Engineering a nanobody against a PrcB C-terminal domain-containing protein

The target was a PrcB C-terminal domain-containing protein from Bacteroidota.

Target sequence, possibly a single domain of the protein: MKRIIFSFFFLLFTLLFTNCKNSEKNNSKGKENSSEVPFSVLSEGNNGGFEQDTLLLIRSSEEMQAGWKKLFSNFVEQPDMPSVHFANQMVVILSMGEKNNGGYSIEVSKVVEKELQLAVFANYISPGQNCIVAEVISYPFVVISIPKKDKLVAISKNNVIAECK

Starting nanobody, numbered sequentially and not by an antibody scheme: QVQLQESGGGLVQAGGSLRLSCAASGNTSSIEIMGWYRQAPGKEREFVAGISAVQIAYADSVKGRFTISRDNAKNTVYLQMNSLKPEDTAVYYCAADTNLKPAVYWGQGTQVTVSS

Predicted complex (target, then binder):
Amino acid sequence: MKRIIFSFFFLLFTLLFTNCKNSEKNNSKGKENSSEVPFSVLSEGNNGGFEQDTLLLIRSSEEMQAGWKKLFSNFVEQPDMPSVHFANQMVVILSMGEKNNGGYSIEVSKVVEKELQLAVFANYISPGQNCIVAEVISYPFVVISIPKKDKLVAISKNNVIAECK
Amino acid sequence: QVQLQESGGGLVQAGGSLRLSCAASGNTSSIEIMGWYRQAPGKEREFVAGISAVQIAYADSVKGRFTISRDNAKNTVYLQMNSLKPEDTAVYYCAADTNLKPAVYWGQGTQVTVSS
Repeated sequence: MKRIIFSFFFLLFTLLFTNCKNSEKNNSKGKENSSEVPFSVLSEGNNGGFEQDTLLLIRSSEEMQAGWKKLFSNFVEQPDMPSVHFANQMVVILSMGEKNNGGYSIEVSKVVEKELQLAVFANYISPGQNCIVAEVISYPFVVISIPKKDKLVAISKNNVIAECK
Repeated sequence: QVQLQESGGGLVQAGGSLRLSCAASGNTSSIEIMGWYRQAPGKEREFVAGISAVQIAYADSVKGRFTISRDNAKNTVYLQMNSLKPEDTAVYYCAADTNLKPAVYWGQGTQVTVSS
């Protein structure tokens, strides 16, 4: 526990100083309580079935079946759904929704267990001004599996403009 | 920087209700989760409830009695506490975890006291 940032420390001092163990710090460093965790990409593409910007956390096989069916609803024949052990894993579906050209994409760069969250870092990539893009409607998406942790899942979005020559 | 301000604490009889509020200000677009933690005298701070864009979670001890909600227009998170028990007596802290450095911000806390 870092030293109570003045208001916390003042509060603990005035209320329960004898039992207070908020042990805390005077540090500019990153906290020792964050670390990358492994994740797997189960699927990715640009023709998904979500027309709107969508973030889904899937924690059961029933939710997975529904999400997979929706994601591949634009396909005549949907891909086989991967097996996921939901006792130990969760699935995240990220979709950019409908885009007016093929220059968009979405990717997960890392998953980090932080102090209060399990953070999924995602790059939402748009084409730069000089990019040559396919003039087709697209639906960029990515599906990942992540370990089940005792922390809330959150999406840390990074908007990226692709550089083209 | 993010600033968090709790309100709504107080004294209530067992079985009663309180609604806590946590208003966020500053760089609120950096916030990825908001949540409530509590610390009773002589105990460690413990998770109560949290909310993100994809998940709501509760500690087992409060499930069914407490409800977390968010008003994005006001950058405010609420904790509706029903069927309060004396063991819910604690200082309740709002927390935000962000994409900044430092990443974690805490409010000053609000006292909740449940009398039998």

Every structure and binding effect described here was predicted by computation, not measured.

The first candidate carried Glu32Ile in the binder's CDR1. Glu32 formed a salt bridge with target Lys114 and hydrogen bonds with target Gln117 and Ser156, also resting against the serine. Predicted binding after the mutation was far worse than that of the starting nanobody, which remained the working design. The candidate could not be placed reliably on the target, probably because an isoleucine side chain can supply neither a charge nor a hydrogen bond.

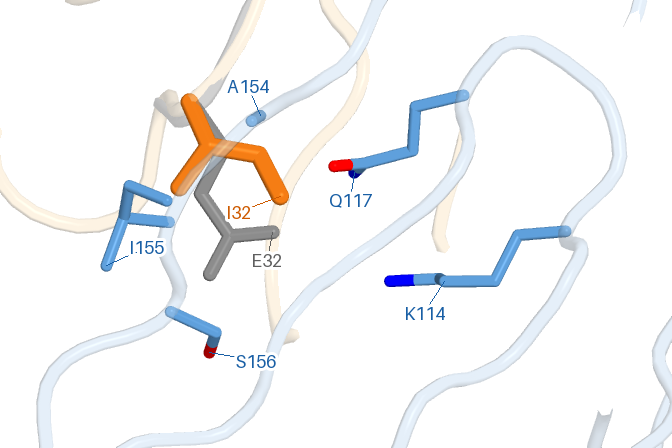
Glu32Ile laid onto the earlier pose, with the old side chain gray, the new one orange, and target residues including Lys114, Gln117 and Ser156 blue. These views use one predicted model apiece and draw its polar contacts as dashes; the text counts only contacts that most of the models share.

Ser52Phe altered a CDR2 serine that hydrogen-bonded to the backbone of target Val153 and lay against target Ala154. Compared with the working design, this candidate was predicted to bind much more weakly. No dependable complex emerged. A phenyl ring cannot replace the serine's hydrogen bond, and it was probably too bulky to sit so near the target strand.

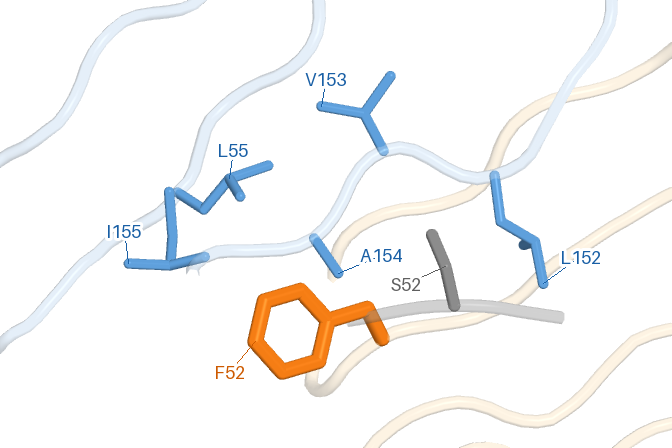
Ser52Phe beside target Leu152, Val153 and Ala154.

Gly50Asn added a side chain in CDR2, where the glycine only grazed target Leu152. Judged against the working design, the candidate's modelled hold was far looser. Its position on the target was uncertain, so contacts offered no explanation, although there may have been little room for a side chain.

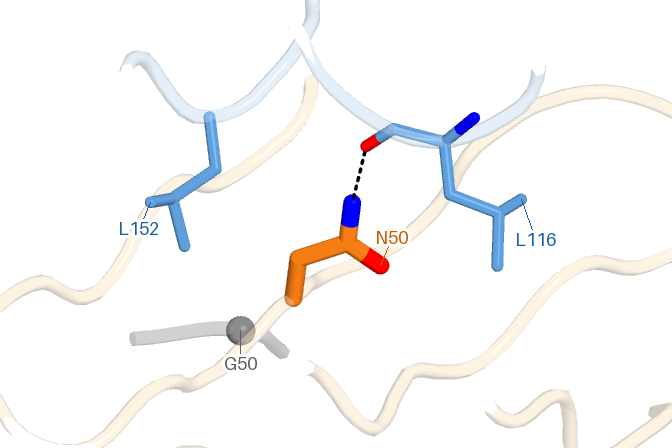
Gly50Asn with target Leu116 and Leu152.

Ile33Thr changed a CDR1 residue that leaned on target Leu116, Gln117 and Leu152. What followed was an enhancement of predicted binding, and this candidate became the working design. Thr33 gave up Leu116, stayed against Gln117 and Leu152, and added a hydrogen bond to Gln117. The binder shifted, bringing its Trp106 onto target Leu116 and easing its Phe47 and Ala57 away from target Leu152. Threonine is branched like isoleucine but smaller, with a hydroxyl suited to a neighboring glutamine, so the gain may have come from the new bond, the new seating or both.

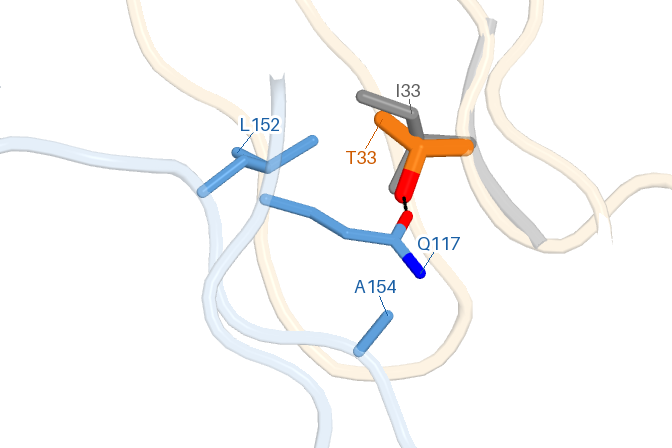
Ile33Thr with target Gln117, Leu152 and Ala154, the old binder laid onto the new pose.

The next candidate carried Ala53Tyr, at a CDR2 alanine in marginal contact with target Leu55. It was expected to bind far less strongly than the working design. No trustworthy arrangement of the two proteins was found. A nearby leucine can be a good partner for an aromatic ring, but tyrosine was perhaps too large for this part of the loop.

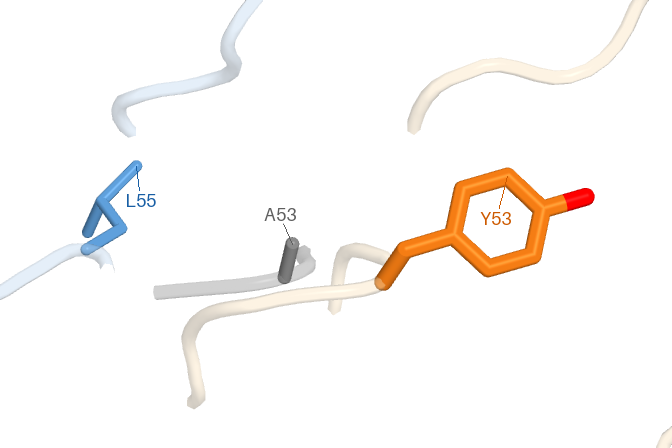
Ala53Tyr near target Leu55.

Glu32Ile was then tried with Thr33 present. Here binder Glu32 hydrogen-bonded to target Gln117 and Ser156 and lay against the latter. Computed binding after the mutation was far worse than that of the working design. Ile32 merely brushed target Gln117, Ala154, Ile155 and Ser156, and binder Thr33 lost its hydrogen bond to Gln117, although binder Asp97 gained one. Since Glu32 had no salt bridge to lose in this background, its hydrogen bonds seemed to matter in their own right.

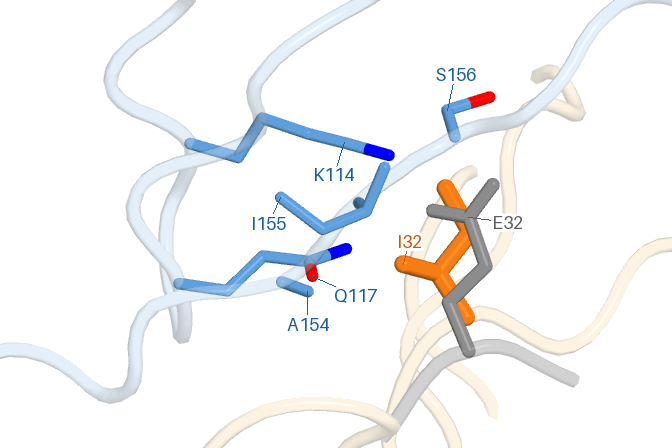
Glu32Ile among target Lys114, Gln117, Ala154, Ile155 and Ser156.

Val104Asp replaced a CDR3 valine that rested on target Glu115 and Leu116. Set beside the working design, the candidate was by far the weaker binder in the prediction. It had no reliable bound structure. A carboxylate would be a poor partner for the leucine and might also be repelled by the glutamate.

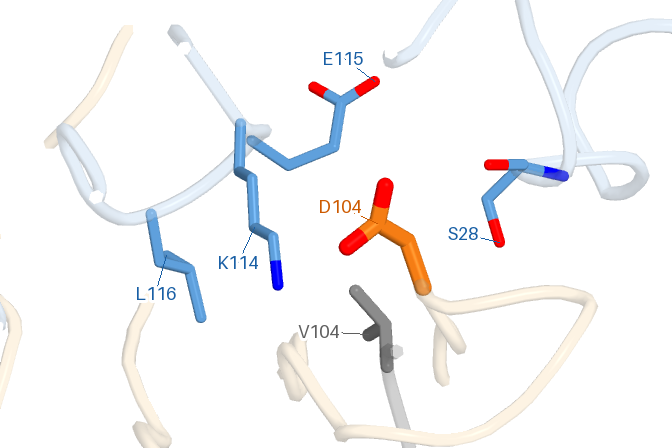
Val104Asp with target Lys114, Glu115 and Leu116.

Ser52Asp returned to the CDR2 serine, which now lay against target Leu152 and Ala154 and still bonded to the backbone of target Val153. The candidate's predicted grip was much looser than that of the working design, and its placement was unresolved. Aspartate is polar, but its charged side chain cannot donate a hydrogen bond. Taken with Ser52Phe, this suggested a need for a small, neutral hydroxyl group beside the target strand.

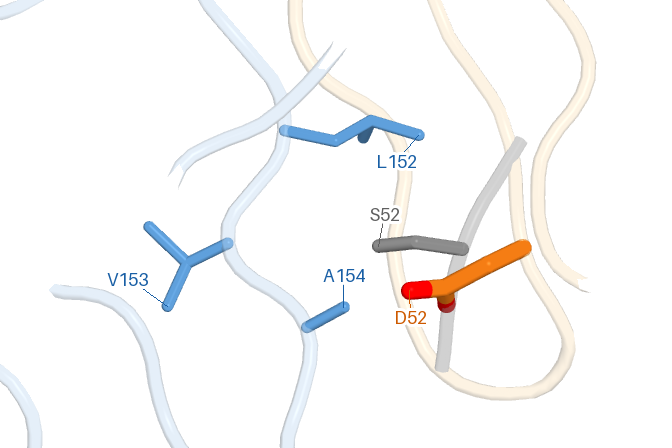
Ser52Asp beside target Leu152, Val153 and Ala154.

Asn99Asp and Ala103Phe were made together in CDR3, where Asn99 lightly touched target Ser156 and Ala103 just reached target Lys114. The result was a severe impairment of predicted binding relative to the working design. Asp99 only skimmed target Lys114 and Ser156, and Phe103 scarcely met the target's own Glu32. The binder shifted, and its Trp106 came off target Leu116. The pair apparently cost a hydrophobic contact without supplying a substantial new one, although neither mutation could be blamed alone.

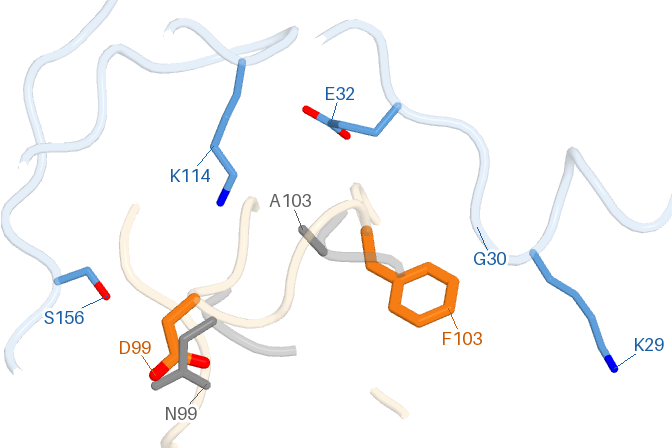
Asn99Asp and Ala103Phe with target Glu32, Lys114 and Ser156.

Asn99Gln lengthened the same asparagine, at the fringe of target Ser156, by one methylene group. According to the prediction, this candidate bound much less strongly than the working design. No convincing complex was obtained, and the faint original contact did not explain so large a loss.

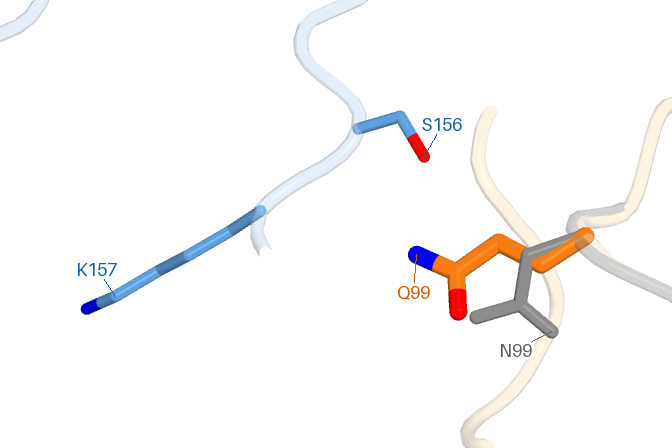
Asn99Gln laid onto the earlier pose, near target Ser156 and Lys157.

Glu32Arg reversed the charge of the binder glutamate that hydrogen-bonded to target Gln117 and Ser156. Modelled binding afterward was far worse than that of the working design, with no well-defined position on the target. Arginine donates hydrogen bonds where glutamate accepts them, and it might be repelled by target Lys114. Like isoleucine, it probably removed an acceptor that this site favored.

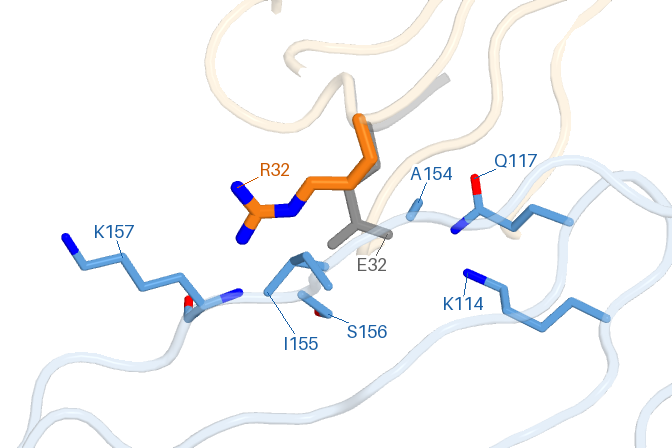
Glu32Arg laid onto the earlier pose, with target Lys114, Gln117, Ser156 and Lys157.

Ala57Val enlarged a CDR2 residue that now made only glancing contact with target Leu152. Against the working design, the candidate was computed to bind far more weakly. Val57 did settle against Leu152, but binder Val104 lost its contact with target Glu115. The extra bulk may have disturbed the fit elsewhere, though this exchange hardly accounted for the size of the effect.

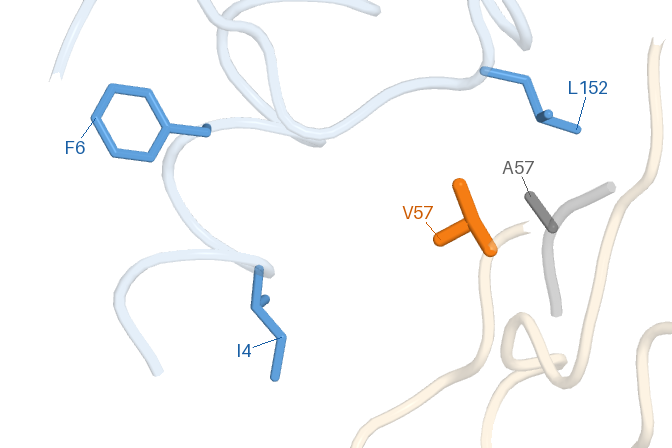
Ala57Val with target Ile4, Phe6 and Leu152.

Val54Ile extended a CDR2 side chain nestled among target Leu55, Leu57, Val153 and Ile155. Judged against the working design, the candidate's predicted hold was firmer, and the mutation was carried forward with Thr33. Ile54 kept those neighbors and also reached target Leu56, while the binder shifted and its Tyr37 left target Leu116. The added carbon probably filled this hydrophobic patch on the target's strands more completely, while preserving valine's branched shape.

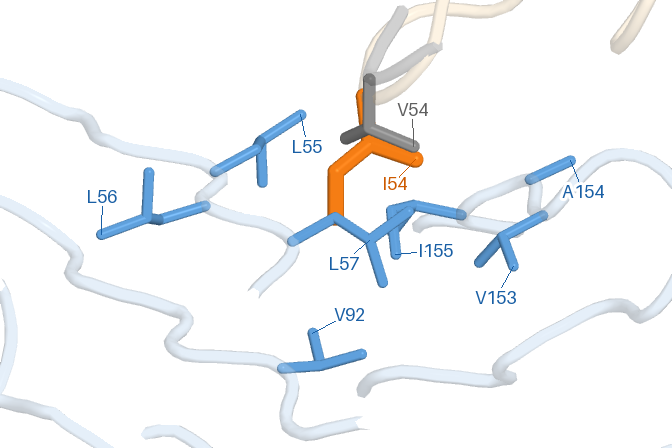
Val54Ile among target Leu55, Leu56, Leu57, Val92, Val153 and Ile155.

Gly50Asp put an acidic side chain on the CDR2 glycine at the edge of target Leu152. A large loss of predicted binding followed, relative to the working design. As with asparagine, no reliable complex was found. The shared result of a neutral and a charged replacement pointed toward crowding, or a backbone shape that needed glycine, more than toward charge.

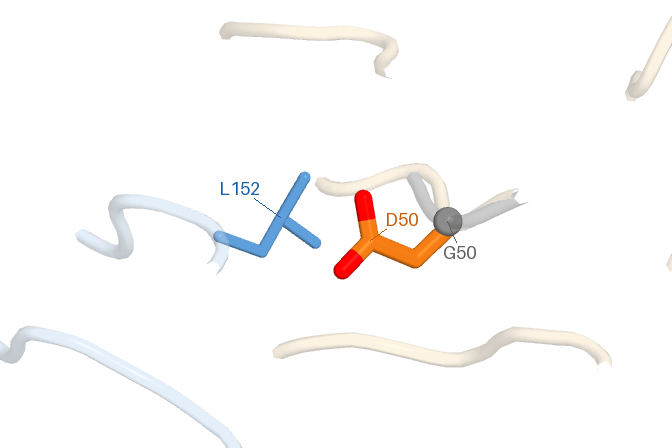
Gly50Asp laid onto the earlier pose, beside target Leu152.

Thr33Asp and Asp97Leu came as a pair. Binder Thr33 hydrogen-bonded to target Gln117 and lay against it and Leu152. Asp97, in CDR3, formed a salt bridge with target Lys114, rested on target Leu116 and Gln117, and hydrogen-bonded to their backbone. The candidate was expected to bind far less strongly than the working design, and it could not be positioned with any certainty. Leucine could not make the polar bonds of Asp97, and Asp33 would bring a charge near Leu152, so either or both may have been responsible.

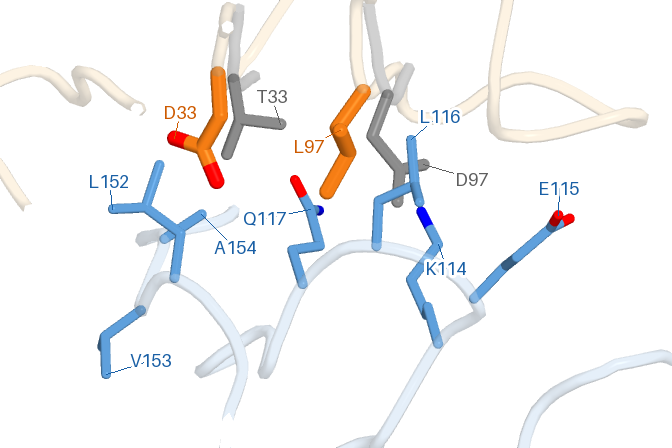
Thr33Asp and Asp97Leu laid onto the earlier pose, with target Lys114, Leu116, Gln117 and Leu152.

Ile51Phe and Asp97Glu were also paired. Ile51, in CDR2, hardly reached target Leu152, whereas binder Asp97 engaged target Lys114, Leu116 and Gln117 as just described. Predicted binding after these mutations was better than that of the working design, and both were kept. Phe51 remained at the margin of Leu152. Glu97 preserved the packing and backbone hydrogen bonds at Leu116 and Gln117, but lay against Lys114 without a salt bridge.

Elsewhere, binder Tyr37 and Phe47 regained target Leu116 and Leu152, respectively. Binder Ser52 drew away from Leu152, and binder Glu32 lost a salt bridge to Lys114 that had been present in the preceding working design. Improved packing may have outweighed the lost ion pairs, but the contributions of the two mutations could not be separated.

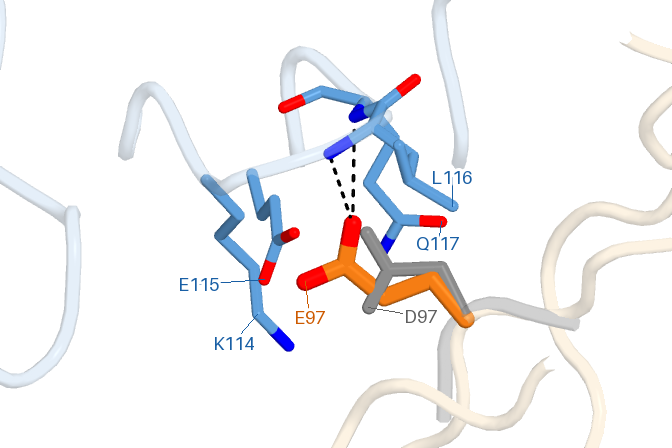
Asp97Glu with target Lys114, Glu115, Leu116 and Gln117.

The best design overall combined Ile33Thr, Ile51Phe, Val54Ile and Asp97Glu. Its interface was modelled with confidence, and it was predicted to bind far better than the starting nanobody.

Final sequence: QVQLQESGGGLVQAGGSLRLSCAASGNTSSIETMGWYRQAPGKEREFVAGFSAIQIAYADSVKGRFTISRDNAKNTVYLQMNSLKPEDTAVYYCAAETNLKPAVYWGQGTQVTVSS

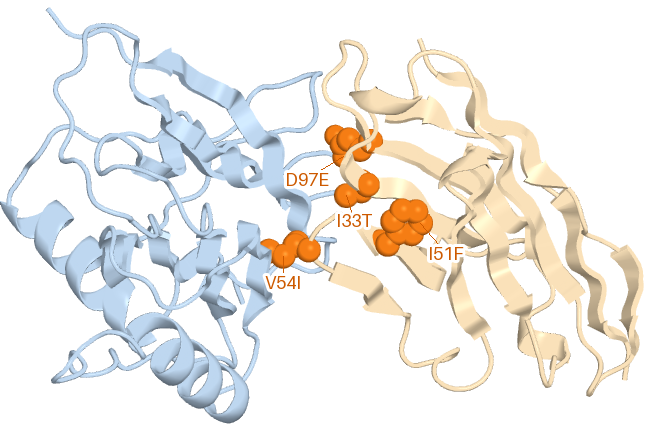
The whole final complex, with the target pale blue, the binder pale orange, and side chains that differ from the start as orange spheres.

Overall, the predictions favored a binder that covered the target's hydrophobic side chains while hydrogen-bonding to the backbone beside them. On the strands, this meant a branched hydrophobic residue at binder position 54, with isoleucine preferred to valine, and binder Ser52 and Gln55 bonded to the backbone of target Val153. Binder Tyr37, Val104 and Trp106 covered target Leu116, and binder Phe47 met target Leu152.

Around the target loop from Lys114 to Gln117, the predictions favored polar partners on the binder: glutamate at 32, which also reached target Ser156, threonine at 33, the backbone of Thr98, and a carboxylate at 97, where glutamate was tested only alongside Phe51. They disfavored added bulk at binder positions 50, 52, 53 and 57, negative charge at 52 or 104, and a hydrophobic or positive residue at 32. They also favored keeping binder Asn99, for reasons its contacts did not reveal.